# Designing a minibinder against a grass SKP1-like protein

The target is a SKP1-like protein from the grass family, Poaceae. The site is a largely hydrophobic surface formed by its C-terminal helices and loops, with charged residues around the rim. The binder is a 65-residue, three-helix miniprotein. All structures and outcomes here come from a prediction model, so real binding may differ.

Target sequence: MAAMAAEGEKKMITLKSSDGEEFEVEETVAMESQTIRHMIEDDCADNGIPLPNVNSKILSKVIEYCNKHVHATAAAKAANPSDGDANPAAANNSSTTAAPGEDLKNWDADFVKVDQATLFDLILAANYLNIKGLLDLTCQTVADMIKGKTPEEIRKTFNIKNDFTPEEEEEIRRENQWAFE

Starting binder: EEEDDDEKERFAAVATIIVENALKRSKDTFDLEFLKNLFIFALFFGPDPTKKTRKKFKKLFKLRR

The predicted pose of the binder on its target:
Amino acid sequence: MAAMAAEGEKKMITLKSSDGEEFEVEETVAMESQTIRHMIEDDCADNGIPLPNVNSKILSKVIEYCNKHVHATAAAKAANPSDGDANPAAANNSSTTAAPGEDLKNWDADFVKVDQATLFDLILAANYLNIKGLLDLTCQTVADMIKGKTPEEIRKTFNIKNDFTPEEEEEIRRENQWAFE
Amino acid sequence: EEEDDDEKERFAAVATIIVENALKRSKDTFDLEFLKNLFIFALFFGPDPTKKTRKKFKKLFKLRR
């Protein structure tokens, strides 16, 4: 039997999406969510954890992110053991050994190449589930999309109706002149 | 008709999350133009910003000046 690299035996957690699909995930993967972590610690996971605000499409992508990040971290620890590495051949060919952070950054960049609606749903899911890495990634992606745009350009980009009167917008600008130069 | 209100409410929730996430991540590393853009974004697209949020932005701006 292969030696466990980090934890003991793998424990599985069932997550139930809002549209009724069930997903079996490793407990360590599920623990990337602080919300799910708290439910596990309160013994509320025995019959599966319902996630009423996350449909199966979005939940599968959230699980994909958490799986990738948990297993990439575990692979990095295995590849770089504390005993100085029994892999002296890697020193001869180390130019091809990717830094774990660089590979993960490229993966993250591809992961957020999704349509706008999916990106917003991922933000909502990451916030609901309290998954810091996913939230940081998706929020920064949208922040990059709005960079340098006026409020009206943002409304057109995201198809948002303007409910401010001209007087209300003028007051906002007057009260906050320092931000508009 | 009622679908327009749902989309606006959804965007406001997303906008609030983006602003709060940026404030948590911001230290002295964010540039001044990014902070201005984010503050303007919060003024127009977030739900009514709290006094705490407005003070946080003003403090960040004063420290960088």

Residues numbered above 100 belong to the target, and the rest to the binder. Each trial is compared with the baseline, meaning the best design so far.

## Trial 1

R25E with F45L ranks worse than the starting design. In the loop after helix 1, R25 forms a salt bridge with target D136 and a hydrogen bond to Q140. Glutamate pairs with K132 instead, but puts negative charge beside D136. On helix 2, leucine gives up the phenylalanine's contacts with P151, I154 and R155 and settles against I160. Either change could explain the loss.

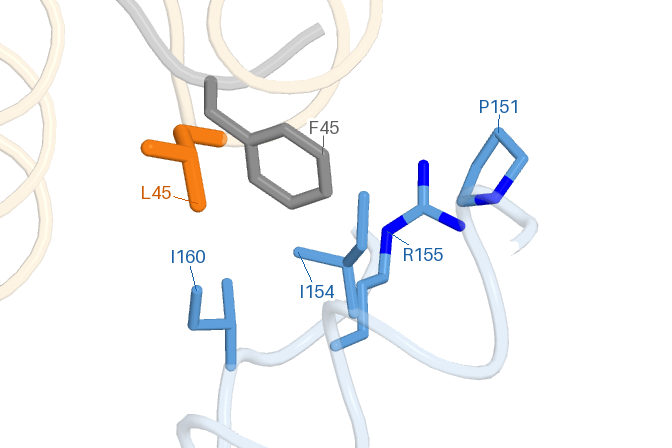
F45L near target P151, I154, R155 and I160, with the old side chain gray, the new one orange and target residues blue. These views use one predicted model apiece and draw its polar contacts as dashes; the description keeps to bonds found in a majority of the models.

## Trial 2

E7R, V14I and N37S together are predicted to be advantageous. On helix 1, R7 reaches target I160, where glutamate had no stable contact. I14 keeps the valine's partners, F120, I123 and L124, and its extra carbon may fill that greasy patch better. On helix 2, S37 hydrogen-bonds to the backbone of G148, which asparagine only grazed. The credit can't be divided, and all three enter the baseline.

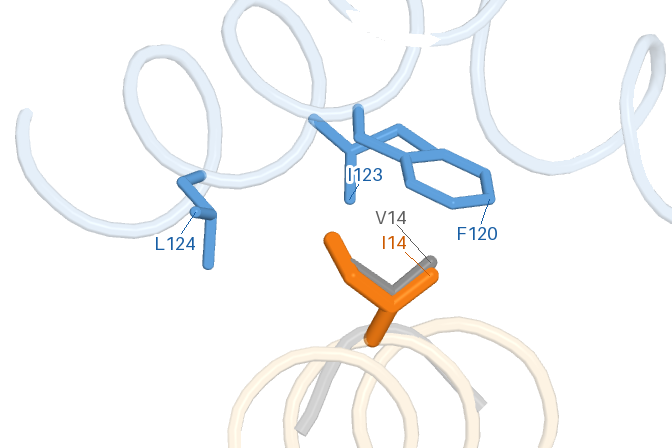
V14I with target F120, I123 and L124.

## Trial 3

With N21R, L43E and K58R, the design ranks far worse. R21 makes a salt bridge with target D136 but sits close to the positive K132. L43 lies against I172 and N176, whereas glutamate hardly engages them, and a charge probably suits that partly hydrophobic spot poorly. On helix 3, R58 loses the lysine's contact with W178.

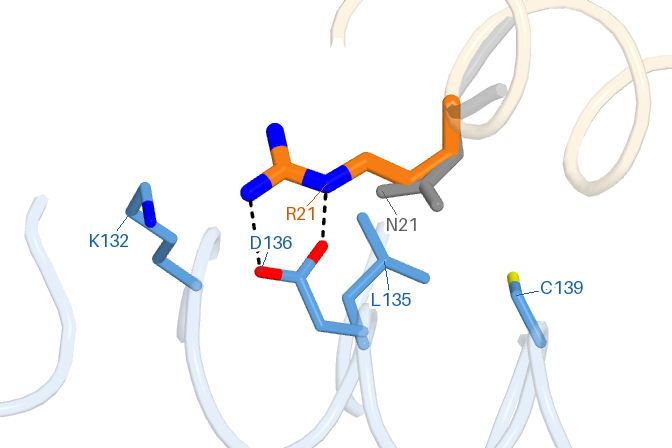
N21R among target K132, L135, D136 and C139.

## Trial 4

D4Q, F34A and K52R come out ahead in the prediction. Q4 only brushes the target's N159–K161 loop, A34 keeps K147 but loses A143, and position 52 has no lasting target contact before or after. These contacts don't explain the gain, though they suggest that position 34 can do without a ring. All three are carried forward.

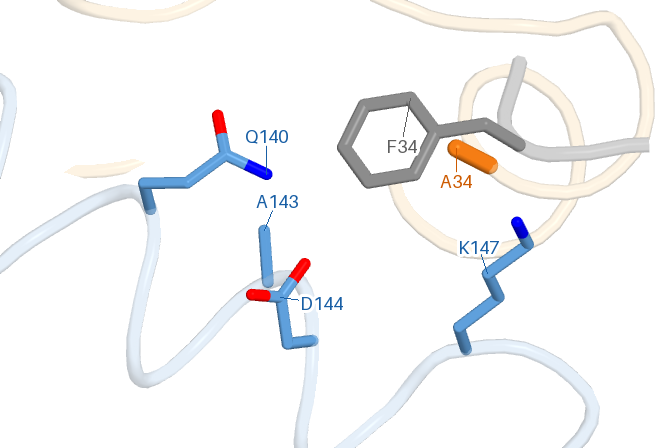
F34A near target Q140, A143, D144 and K147.

## Trial 5

The combination of R25K, F41L and F61Y is predicted to bind more weakly. Lysine pairs with target D136 but lacks the arginine's hydrogen bond to Q140. L41 holds I146 and loses I154, while Y61 holds W178 and loses A179. The substitutions look conservative, but each drops a partner, and those losses may add up.

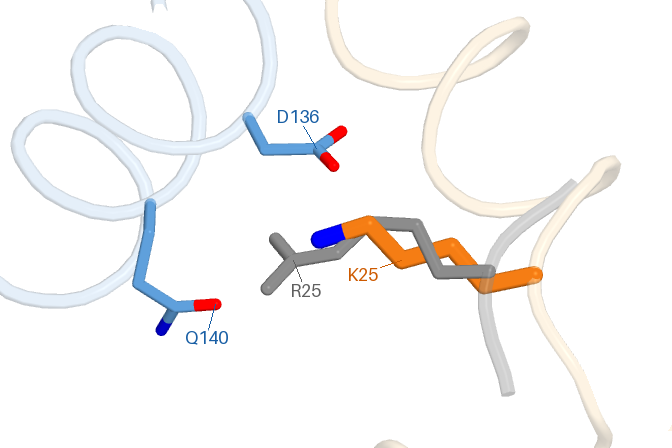
R25K beside target D136 and Q140.

## Trial 6

R7Y, R10E and R25I fall far behind in the prediction. R10E replaces a salt bridge to target D121 with two neighboring negative charges. Y7 loses I160, and I25 gives up the Q140 hydrogen bond and scarcely reaches D136. Removing arginines along this acidic rim is a plausible cause, with the charge reversal an obvious suspect.

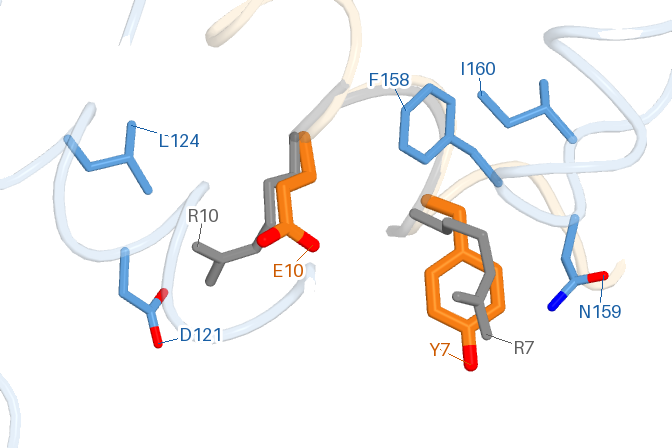
R7Y and R10E with target D121, L124, F158, N159 and I160.

## Trial 7

Pairing R7T with F45Q is predicted to be very damaging. The short threonine loses the arginine's contact with target I160. Q45 leaves P151, I154 and R155 for I160, as leucine did in trial 1. A polar amide is probably a poor substitute for a ring lying against nonpolar surfaces.

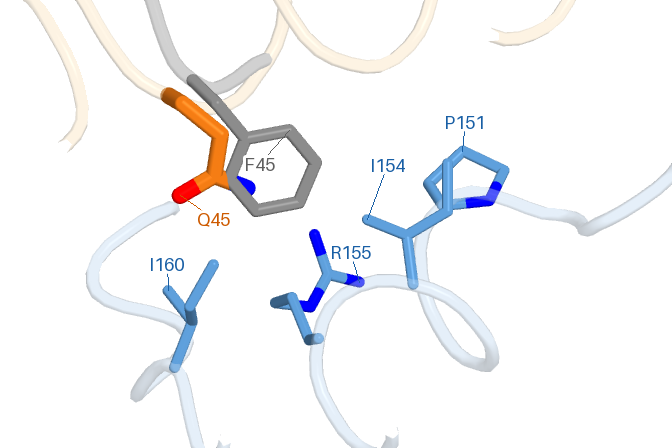
F45Q with target P151, I154, R155 and I160.

## Trial 8

I17W plus L43E ranks far worse. The model can no longer place the binder with confidence, so there are no new contacts to interpret. In the baseline, I17 rests on target I123 and N127, and L43 on I172, N176 and F180. Trial 3 still gave a defined complex with L43E, which hints that the bulky tryptophan adds trouble of its own.

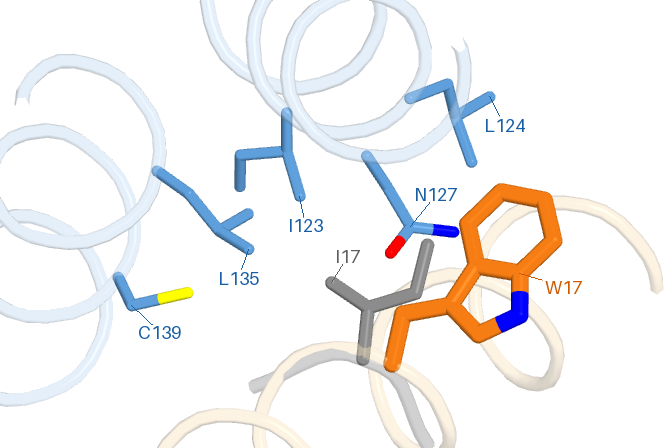
I17W near target I123, L124, N127, L135 and C139.

## Trial 9

R7L, F11Y and F45W come out behind in the prediction. L7 loses target I160. On helix 1, Y11 keeps F120 and I160 but loses F158, perhaps because its hydroxyl fits this hydrophobic pocket poorly. W45 retains the phenylalanine's partners and adds I160, so the contacts give no clear reason to blame it.

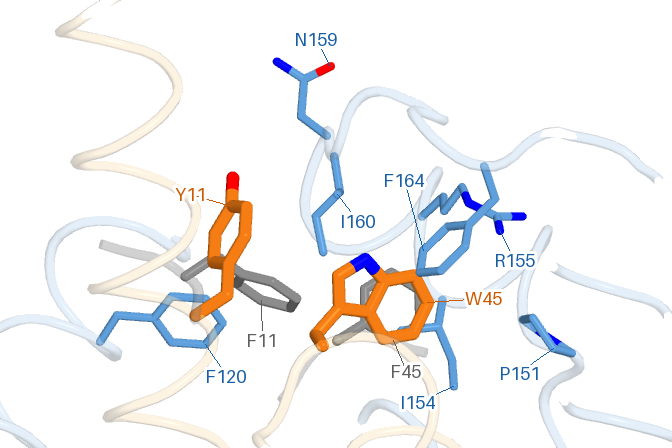
F45W and F11Y among target F120, P151, I154, R155, N159, I160 and F164.

## Trial 10

F11M with N21W is predicted to bind more tightly. Flexible methionine keeps the phenylalanine's contacts with target F120, F158 and I160. W21 still hydrogen-bonds to D136 and touches C139, but now also lies against D136 and Q140, while R25 loses its bond to Q140. An indole offers both an NH donor and a broad face, which may suit this partly polar patch. Neither mutation is tested alone, and both join the baseline.

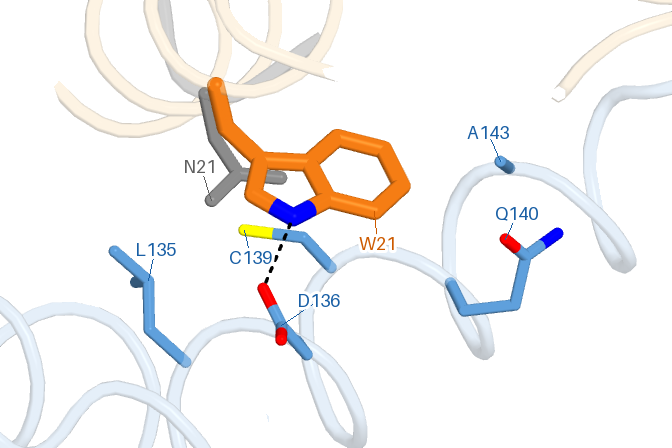
N21W with target L135, D136, C139, Q140 and A143.

## Trial 11

K36Y, L43H and F61M rank far below the baseline. On helix 2, Y36 trades a hydrogen bond to the backbone of target E181 for contact with A179 and F180. H43 loses F180 and only skims I172 and N176, while M61 keeps W178 but not A179. As with glutamate, a polar replacement seems unable to fill the leucine's place.

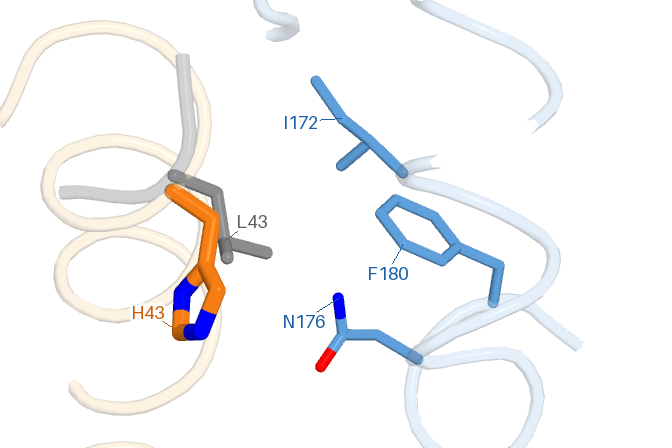
L43H near target I172, N176 and F180.

## Trial 12

The prediction for I17K, I40L and F41W is strongly damaging, and it yields no reliable binding arrangement. All three alter hydrophobic contacts: I17 with target I123, I40 with P151 and F180, and F41 with I146 and I154. A buried charge, altered branching or excess bulk could each be responsible.

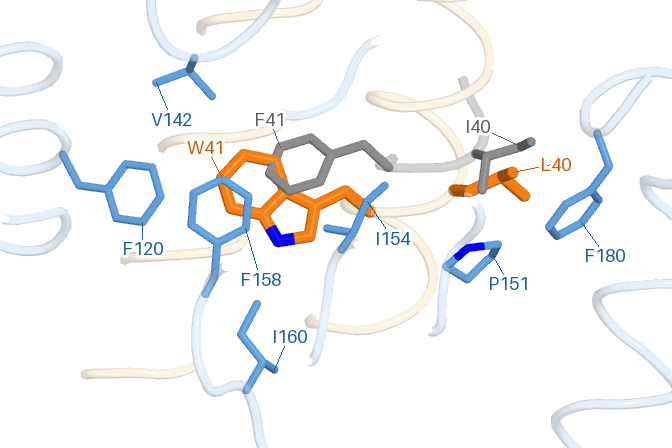
F41W and I40L with target F120, V142, P151, I154, F158, I160 and F180.

## Trial 13

W21Y with F45A is predicted to bind much more weakly. Tyrosine stays against target D136 and C139 but loses the hydrogen bond and the reach to Q140. Alanine is too short to cover P151, I154 and R155, probably leaving a gap.

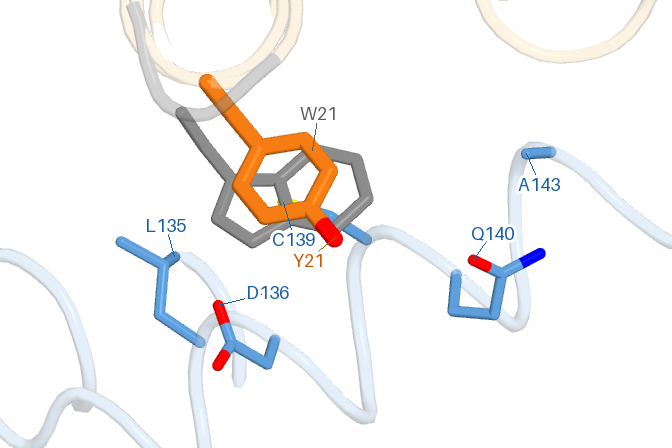
W21Y with target L135, D136, C139, Q140 and A143.

## Trial 14

Q4N, R10K and F45V come out far behind in the prediction. In this baseline, Q4 hydrogen-bonds to the backbone of target N159 and K161, and the shorter asparagine loses both. K10 preserves the D121 salt bridge and touches L124, but drops the bond to the A117 backbone. V45, like the other smaller replacements, abandons the P151 patch for I160.

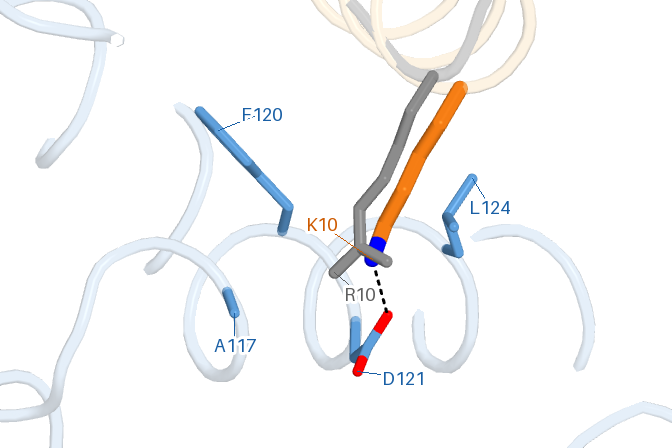
R10K with target A117, F120, D121 and L124.

## Trial 15

W21Y, this time with E33D, ranks far worse. Here tyrosine does hydrogen-bond to target D136, but it still misses Q140, so that bond alone doesn't appear sufficient. At the start of helix 2, E33 rests on K147 and G148, while the shorter aspartate only grazes K147. Both Y21 designs point toward tryptophan's larger surface mattering, though each carries a second mutation.

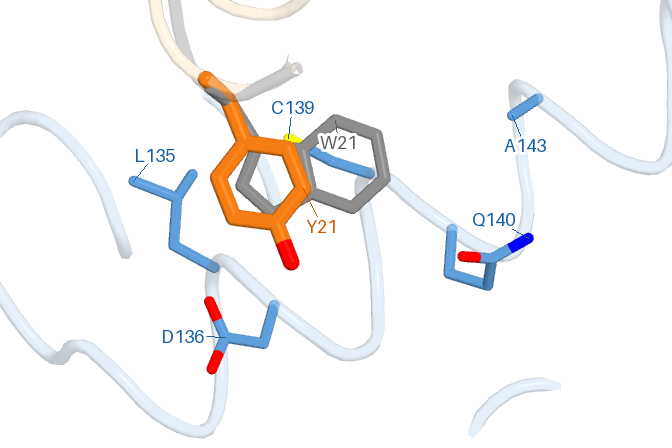
W21Y near target L135, D136, C139, Q140 and A143.

## Trial 16

R7H, K8E and F61M are predicted to be tolerated, ranking about level with the baseline, which stays unchanged. H7 gains hydrogen bonds to the backbone of target F158 and N159. E8 turns a salt bridge with D163 into a like-charge pairing, M61 loses A179, and Q4 lets go of the loop. Gains and losses may cancel, or these peripheral contacts may matter little.

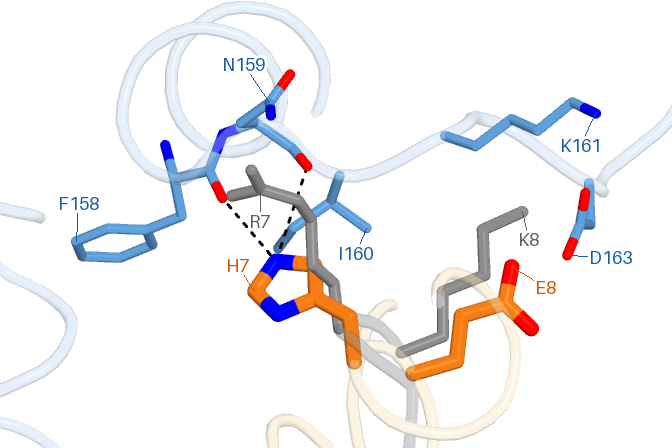
R7H and K8E with target F158, N159, I160, K161 and D163.

## The resulting design

The best design is the one from trial 10, carrying D4Q, E7R, F11M, V14I, N21W, F34A, N37S and K52R. It ranks far better than the start, and its interface is predicted with confidence.

Final binder: EEEQDDRKERMAAIATIIVEWALKRSKDTFDLEALKSLFIFALFFGPDPTKRTRKKFKKLFKLRR

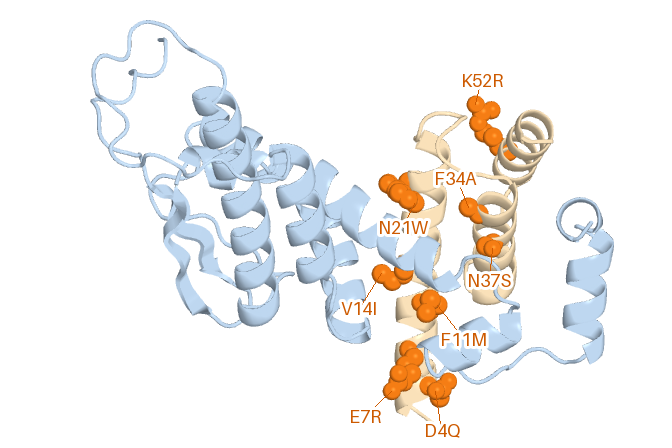
The final complex, with the target pale blue, the binder pale orange and side chains that differ from the start as orange spheres.

## What this target wants

Since mutations come in groups, these preferences are inferences. On helix 1, the predictions favor hydrophobic M11, I14, I17 and I18 against the target surface around F120, I123 and V142, followed by W21 across D136, C139 and Q140.

On helix 2, they favor keeping I40, F41, L43 and F45 against target I146, P151, I154, I172 and F180. The neighboring F39 and F44 also contribute contacts but are never varied. Position 34 can be small, and serine at 37 can bond to the G148 backbone.

At the rim, they favor arginines at 10 and 25, facing target D121 and D136. Positions 7, 8 and 61 look more forgiving.

The predictions argue against acidic residues at 10 or 25, polar ones at 43, bulk or charge at 17, and tyrosine at 21. Every design that replaces F45 ranks worse, most sharply those with a small or polar side chain there.